# Minibinder variants against a DUF1499 domain-containing protein

The surface covered by this 92-residue binder comprised a helix near the C-terminus of the target, a DUF1499 domain-containing protein, along with neighbouring loops, short stretches of strand and the N-terminus. All structures, and all verdicts on whether binding rose, fell or held, were computed rather than measured.

Target sequence: MMFAGKRPNNLGVNDGKLAPCPNTPNCVCSQDTDAGHKIEPLTYNSTVAEAIANLKQVIQSMPKTQIITENTNYLYAEFTSALMGFVDDVEFYLDDTAKVIHVRSASRLGKSDLGVNRNRIEAIRTKLKEIKS

Starting binder: NLKKEVLINTLKFTFDPLLMEIFAMMIEGILKKKGIANKKKPMEAMDKVTSVDYEKDPEAEKKLSPDLQKVVKIEKKLKKKFEKLIKKIKNQ

Computed backbone of the complex, before any changes:
Amino acid sequence: MMFAGKRPNNLGVNDGKLAPCPNTPNCVCSQDTDAGHKIEPLTYNSTVAEAIANLKQVIQSMPKTQIITENTNYLYAEFTSALMGFVDDVEFYLDDTAKVIHVRSASRLGKSDLGVNRNRIEAIRTKLKEIKS
Amino acid sequence: NLKKEVLINTLKFTFDPLLMEIFAMMIEGILKKKGIANKKKPMEAMDKVTSVDYEKDPEAEKKLSPDLQKVVKIEKKLKKKFEKLIKKIKNQ
Repeated sequence: MMFAGKRPNNLGVNDGKLAPCPNTPNCVCSQDTDAGHKIEPLTYNSTVAEAIANLKQVIQSMPKTQIITENTNYLYAEFTSALMGFVDDVEFYLDDTAKVIHVRSASRLGKSDLGVNRNRIEAIRTKLKEIKS
Repeated sequence: NLKKEVLINTLKFTFDPLLMEIFAMMIEGILKKKGIANKKKPMEAMDKVTSVDYEKDPEAEKKLSPDLQKVVKIEKKLKKKFEKLIKKIKNQ
């Protein structure tokens, strides 16, 4: 049975911002301000191109991932669960002035994700630190 | 240290999606046994199981069907075992 849902139509960056999270707990975004959705952005101290390359390396090391969109300062990947086909949409927007990577990680279906989206971003954060060390 | 942090976060990222998959499989089995073919019912049941912290609200757990109460009990058991594993790693 597939729990894939449909690819959302609110992907991308508009006026420097990723879409805000919906009123469900299965979404985190570094540009949201409420505690339930807020997460710290990732950071980098390299060129944008090097940051994108490192981010791709981390994402591709993780199971069942597919990079869908790649631009100069933006990356969008689908993360698919192993058995039932749940898909989470994960976006990265690099602000080179501030040297941060804004993130949005959101499940397509349901209301609760048991913290999966937050834990994903934290796993990526620590894997990025390991590459840089 | 960083290697422990990477391991712990990787395990958390692995465990939570697996838990969601176990619940989805259990719920599909329950609904199939009852002859329910409505494609929206599996996700509705998933939302019931995953959207409430039943450790903090045992009255809500009692309102679930017996089959869904079994799913919640397995969730609690697996989470406790996982928390013990994380504690052991931190204490190494």

The binder's first helix ran from the target helix to target loop residues A82–M84, while its second helix met target F3 and the target loop spanning L109–L114. At each step, a script changed the working design, meaning the best variant so far. Residues below are the binder's unless labelled as the target's.

## N9F, E21N and K79W

N9 lay against target E122 and A123, and K79, in the fourth helix, grazed target L114. E21 hydrogen-bonded to target S81 and the backbone of target A82, L83 and M84. In the prediction, N9F, E21N and K79W left the binder binding less tightly, so the start was retained. No reliable pose emerged. Disruption of the E21 bonds is a plausible cause, but that change was not isolated.

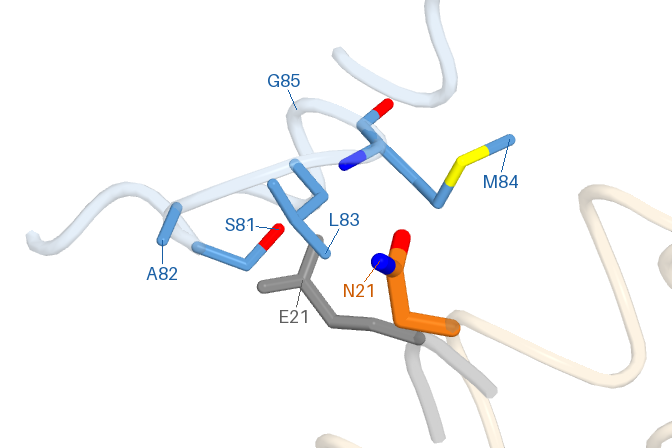
E21N overlaid on the earlier pose near target S81–G85, with the old side chain gray, the new one orange and target residues blue. Only one of the repeated predictions is pictured each time, with dashes for its possible hydrogen bonds; the text follows the consensus of the predictions, so the two can differ.

## D16L, P17V and M20F

In the first helix, D16 and P17 touched target V116, D16 hydrogen-bonded to target N119, and M20 rested on target L114. Together, D16L, P17V and M20F were predicted to render the binder less potent and were dropped. The variant could not be placed with confidence, leaving the cause open.

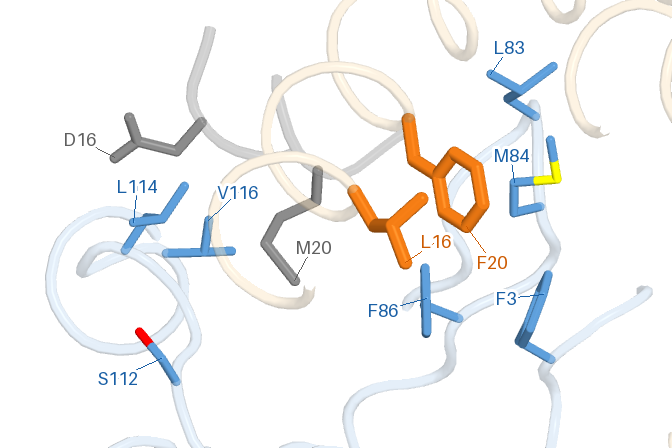
M20F and D16L, shown with target F86, L114 and V116.

## E21D

E21D shortened the acidic side chain bonded to target S81 and the adjoining loop backbone. Relative to the working design, it weakened the modelled association and was set aside. The pose was uncertain, though aspartate may have lacked the reach in this particular background.

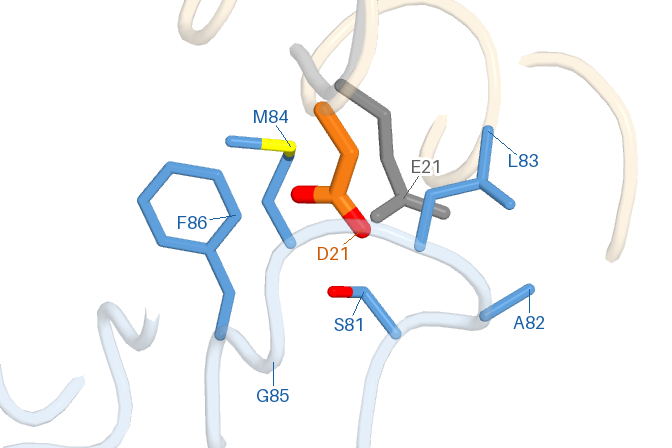
E21D overlaid on the earlier pose beside target S81–F86.

## M46K

M46K put a charge on the second helix where methionine had brushed target F86. With this change, binding was expected to be poorer, and M46 stayed. There was no dependable pose to inspect, but a charge may be costly beside that aromatic ring.

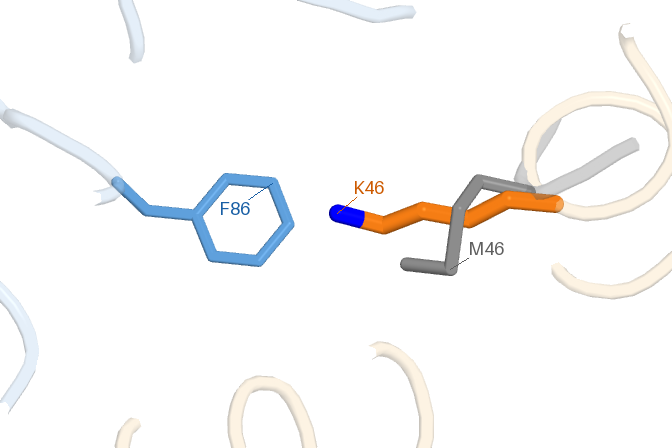
M46K overlaid on the earlier pose next to target F86.

## P17E

P17E replaced a proline within the first helix that had leaned on target V116. The prediction was that binding would be greatly improved, and this variant became the working design. E17 lay against target S81. F13 gained target V116 and N119 while leaving target F79, and E21 stopped packing against target A82. Proline lacks the backbone NH that a helix uses for hydrogen bonding, so its removal probably let the helix seat better.

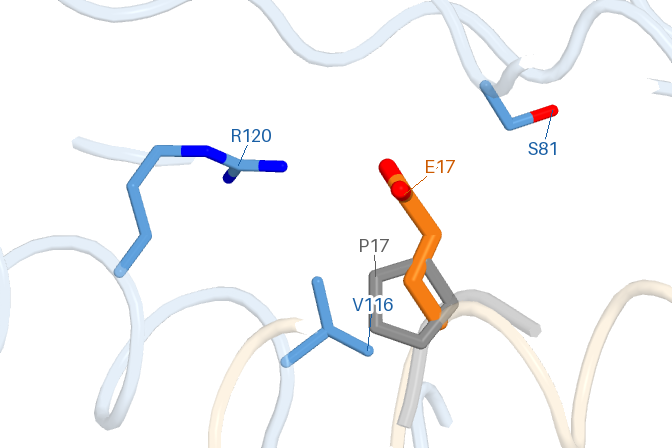
P17E with target S81, V116 and R120.

## V6T

V6T introduced a hydroxyl where valine sat against T126 and E130 of the target helix. As a result, predicted affinity was neither appreciably gained nor lost, and V6 remained. Threonine touched target K127 and hydrogen-bonded to target E130 and the target T126 backbone. These bonds may only have repaid the cost of displacing water.

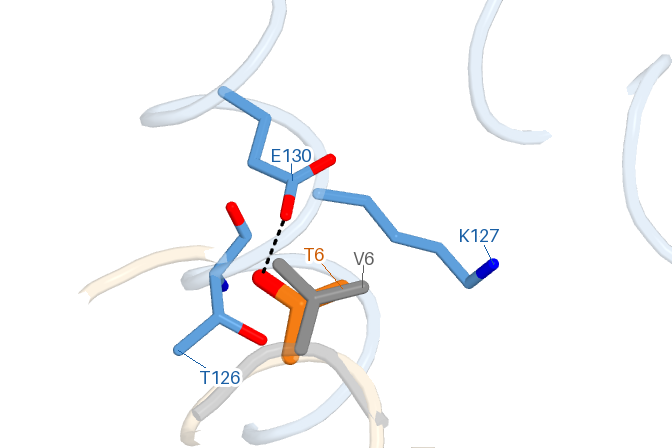
V6T beside target T126, K127 and E130.

## D16A

D16A removed a carboxylate that had contacted target L114 and V116 and hydrogen-bonded to target N119. As modelled, it left the binder binding more tightly, and it was carried forward. A16 still touched target V116, T10 reached target K127, and the K12 backbone bonded to target N119. Alanine favors helices and probably suited the nonpolar neighbours better than a charge did.

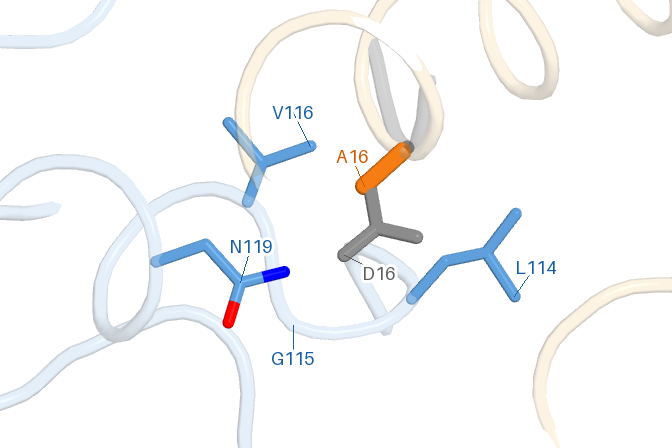
D16A among target L114, V116 and N119.

## E21D alongside A16 and E17

E21D was tried again, with glutamate still bonded to target S81 and the backbone of target A82–M84. Here it was predicted to render the binder about equally potent, so E21 stayed. Aspartate preserved those bonds and packed against target L83 and M84, while A16 gained target L114 and M25 lost target L83. The intervening changes may have let a shorter side chain reach the loop.

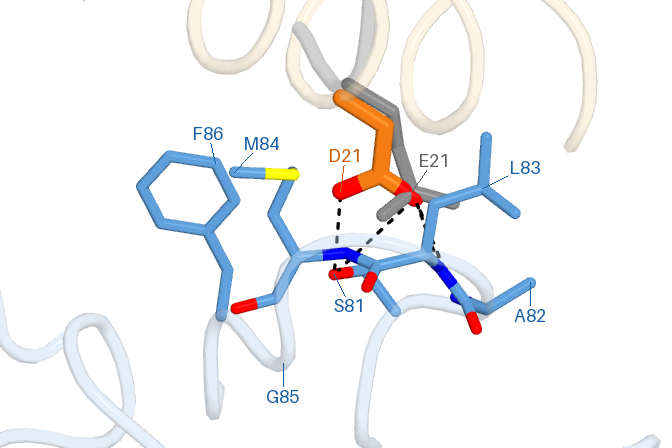
E21D with target S81, A82, L83 and M84.

## K12M

K12M removed the charge from a residue that lay against target N119 and bonded to it through the backbone. Relative to the working design, it weakened the computed association and was not kept. Methionine preserved both interactions. Elsewhere, N9 gained target T126 and E21 regained packing with target A82, but the T50 backbone lost its bond to target S112. The local contacts did not explain the decline.

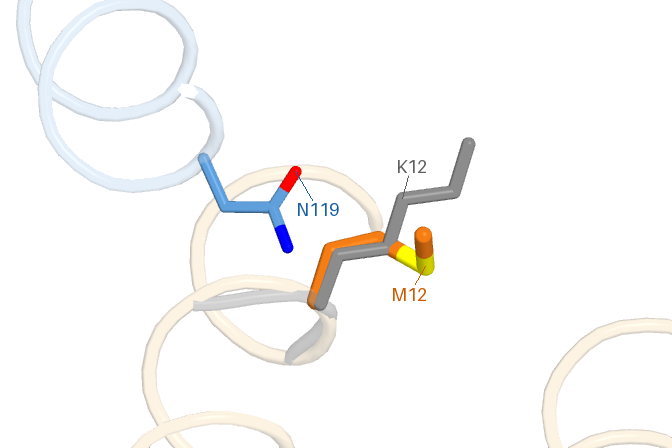
K12M next to target N119.

## D47H

D47, in the second helix, sat against target G110 and K111 and hydrogen-bonded to the latter's backbone. With D47H, binding was expected to be far poorer, and aspartate was retained. Histidine kept only the packing against target K111, and distant contacts with target A123, K127 and E130 also went. The bulky ring probably could not bond to this loop and shifted the binder.

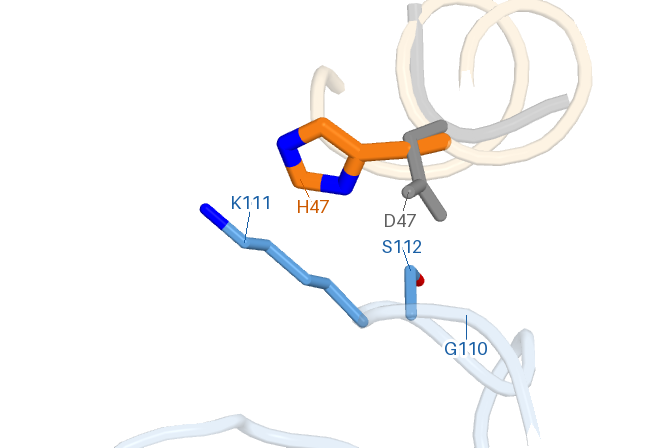
D47H beside target G110, K111 and S112.

## T10S

T10S trimmed a methyl group from a first-helix residue touching target K127. The modelling suggested that binding would be essentially untouched, and T10 stayed. Serine only skimmed target A123 and K127, implying that the threonine contact contributed little.

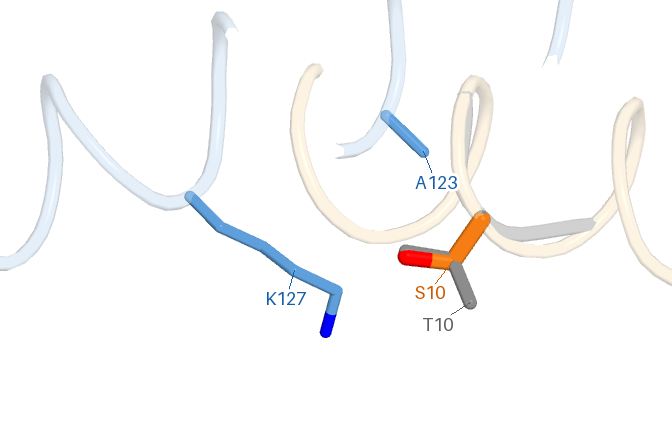
T10S with target A123 and K127.

## A24M, M46V and T50S

A24 nestled among target F3, M84 and F86, and M46 grazed target F86. T50 touched target L114 and bonded through its backbone to target S112. As a result of A24M, M46V and T50S, much predicted affinity was lost, and all were discarded. No trustworthy pose was obtained. Methionine may have overfilled the space at position 24, although the other changes could also be responsible.

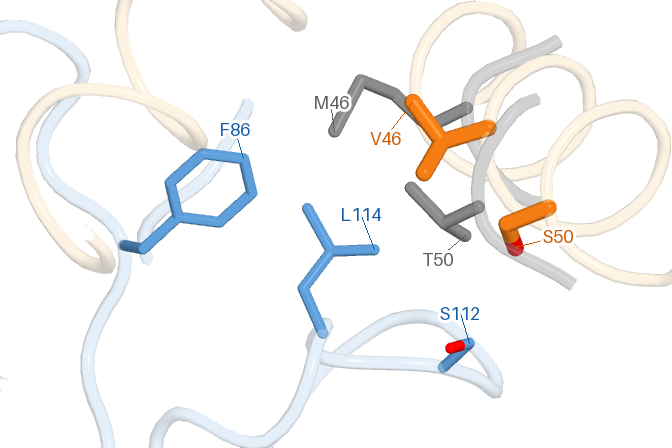
T50S and M46V overlaid on the earlier pose near target F86, S112 and L114.

## K3L

K3L replaced a lysine at the start of the first helix that had only glancing contact with target E130. By prediction, it left the binder binding less tightly, so K3 remained. Leucine was similarly peripheral, and T10 lost target K127, a contact that had seemed dispensable. The contacts offered no clear explanation, though lost charge attraction to target E130 is possible.

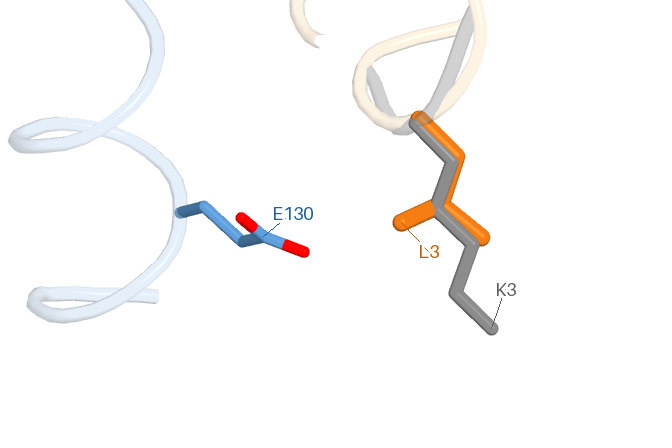
K3L near target E130.

## E21D, E28M and P42I

E21 held target S81 and the target A82–M84 backbone, while E28 in the first helix and P42 in the second both touched target M2 and F3. Together, E21D, E28M and P42I were predicted to render the binder more potent, and all three entered the working design.

D21 kept the hydrogen bonds, M28 lay against target M2 and M84, and I42 met target F3. K39 gained a bond to the target M2 backbone, V6 reached target K127 and A16 reached target L114. Meanwhile, A24 left target F3, and M25 left target L83 and M84. Since E21D alone had been neutral in this background, the gain plausibly involved the new hydrophobic side chains on this nonpolar patch, though neither was tested separately.

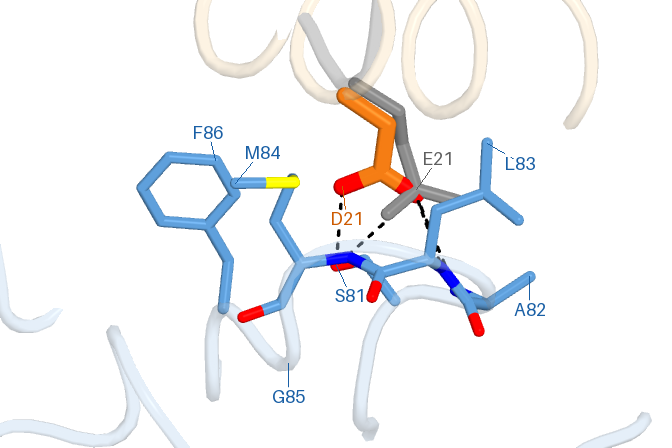
E21D against target residues S81–F86.

## D47N

D47N neutralized the aspartate that touched target G110 and K111 and bonded to the latter's backbone. Relative to the working design, it did not appreciably alter the predicted association, and D47 stayed. Asparagine kept the bond and packing with target K111, although V6 lost target K127 and the T50 side chain lost a bond to target S112. Hydrogen bonding thus seemed more important than charge at position 47.

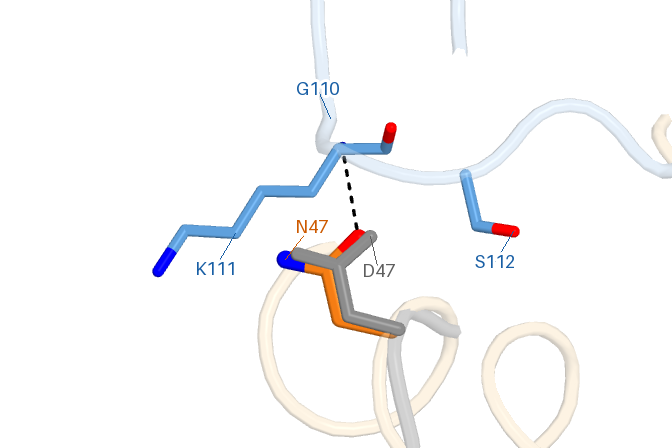
D47N with target G110, K111 and S112.

## K3R, M20Y and D47Q

K3 brushed target E130, M20 covered target D113 and L114, and D47 engaged target G110 and K111. With K3R, M20Y and D47Q, binding was expected to be comparable, and none was adopted. R3 stayed peripheral and positive, Y20 added target F86, and Q47 touched target K111 while hydrogen-bonding to target S112. M25 regained target M84, but K12, A16 and M28 each lost some packing. Gains and losses may have cancelled.

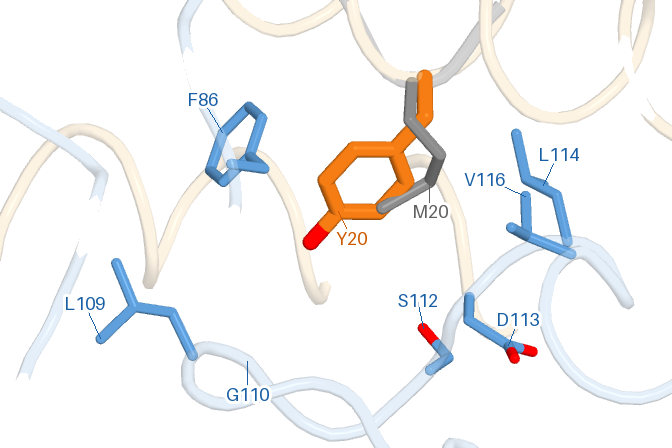
M20Y among target F86, D113 and L114.

## E17Q

E17Q swapped the acid resting on target S81 for an amide. The prediction was that binding would be largely unaffected, and E17 was retained. Glutamine made the same contact, while the T50 side chain lost its bond to target S112. This suggested that the benefit of P17E owed little to negative charge.

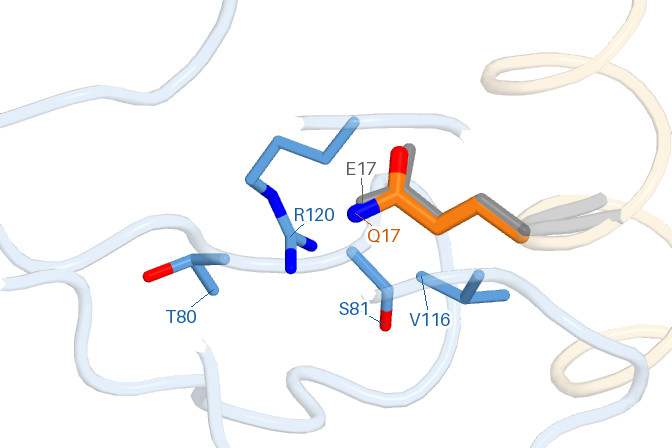
E17Q with target T80, S81, V116 and R120.

## P17E, D16A, E21D, E28M and P42I together

The best variant in the series carried these five changes. It was predicted to bind far better than the start, and its interface was modelled with confidence.

Final binder: NLKKEVLINTLKFTFAELLMDIFAMMIMGILKKKGIANKKKIMEAMDKVTSVDYEKDPEAEKKLSPDLQKVVKIEKKLKKKFEKLIKKIKNQ

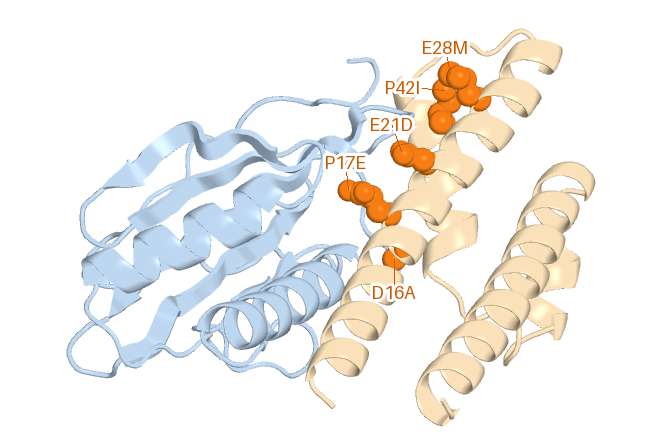
The whole final complex, with the target pale blue, the binder pale orange and side chains that differ from the start as orange spheres.

## What this target wants from a binder

The predictions favored a first helix free of proline at position 17, where glutamate and glutamine served alike. Along it, they favored nonpolar cover for target L114 and V116, supplied by F13, a small A16, L19, M20 and F23. Position 21 suited a carboxylate bonded to target S81 and the target A82–M84 backbone, with aspartate matching glutamate once A16 and E17 were present.

Around target M2, F3, M84 and F86, the preferred design presented hydrophobic A24, M28, I42 and M43. At target K111 and S112, the predictions favored hydrogen bonds from an acid or amide at position 47 and from the T50 backbone.

They disfavored histidine at 47, lysine at 46, and the nonpolar replacements tried for K3 and K12. Asparagine at 21 and a bulky residue at 24 also warrant caution, although both were tested only alongside other changes.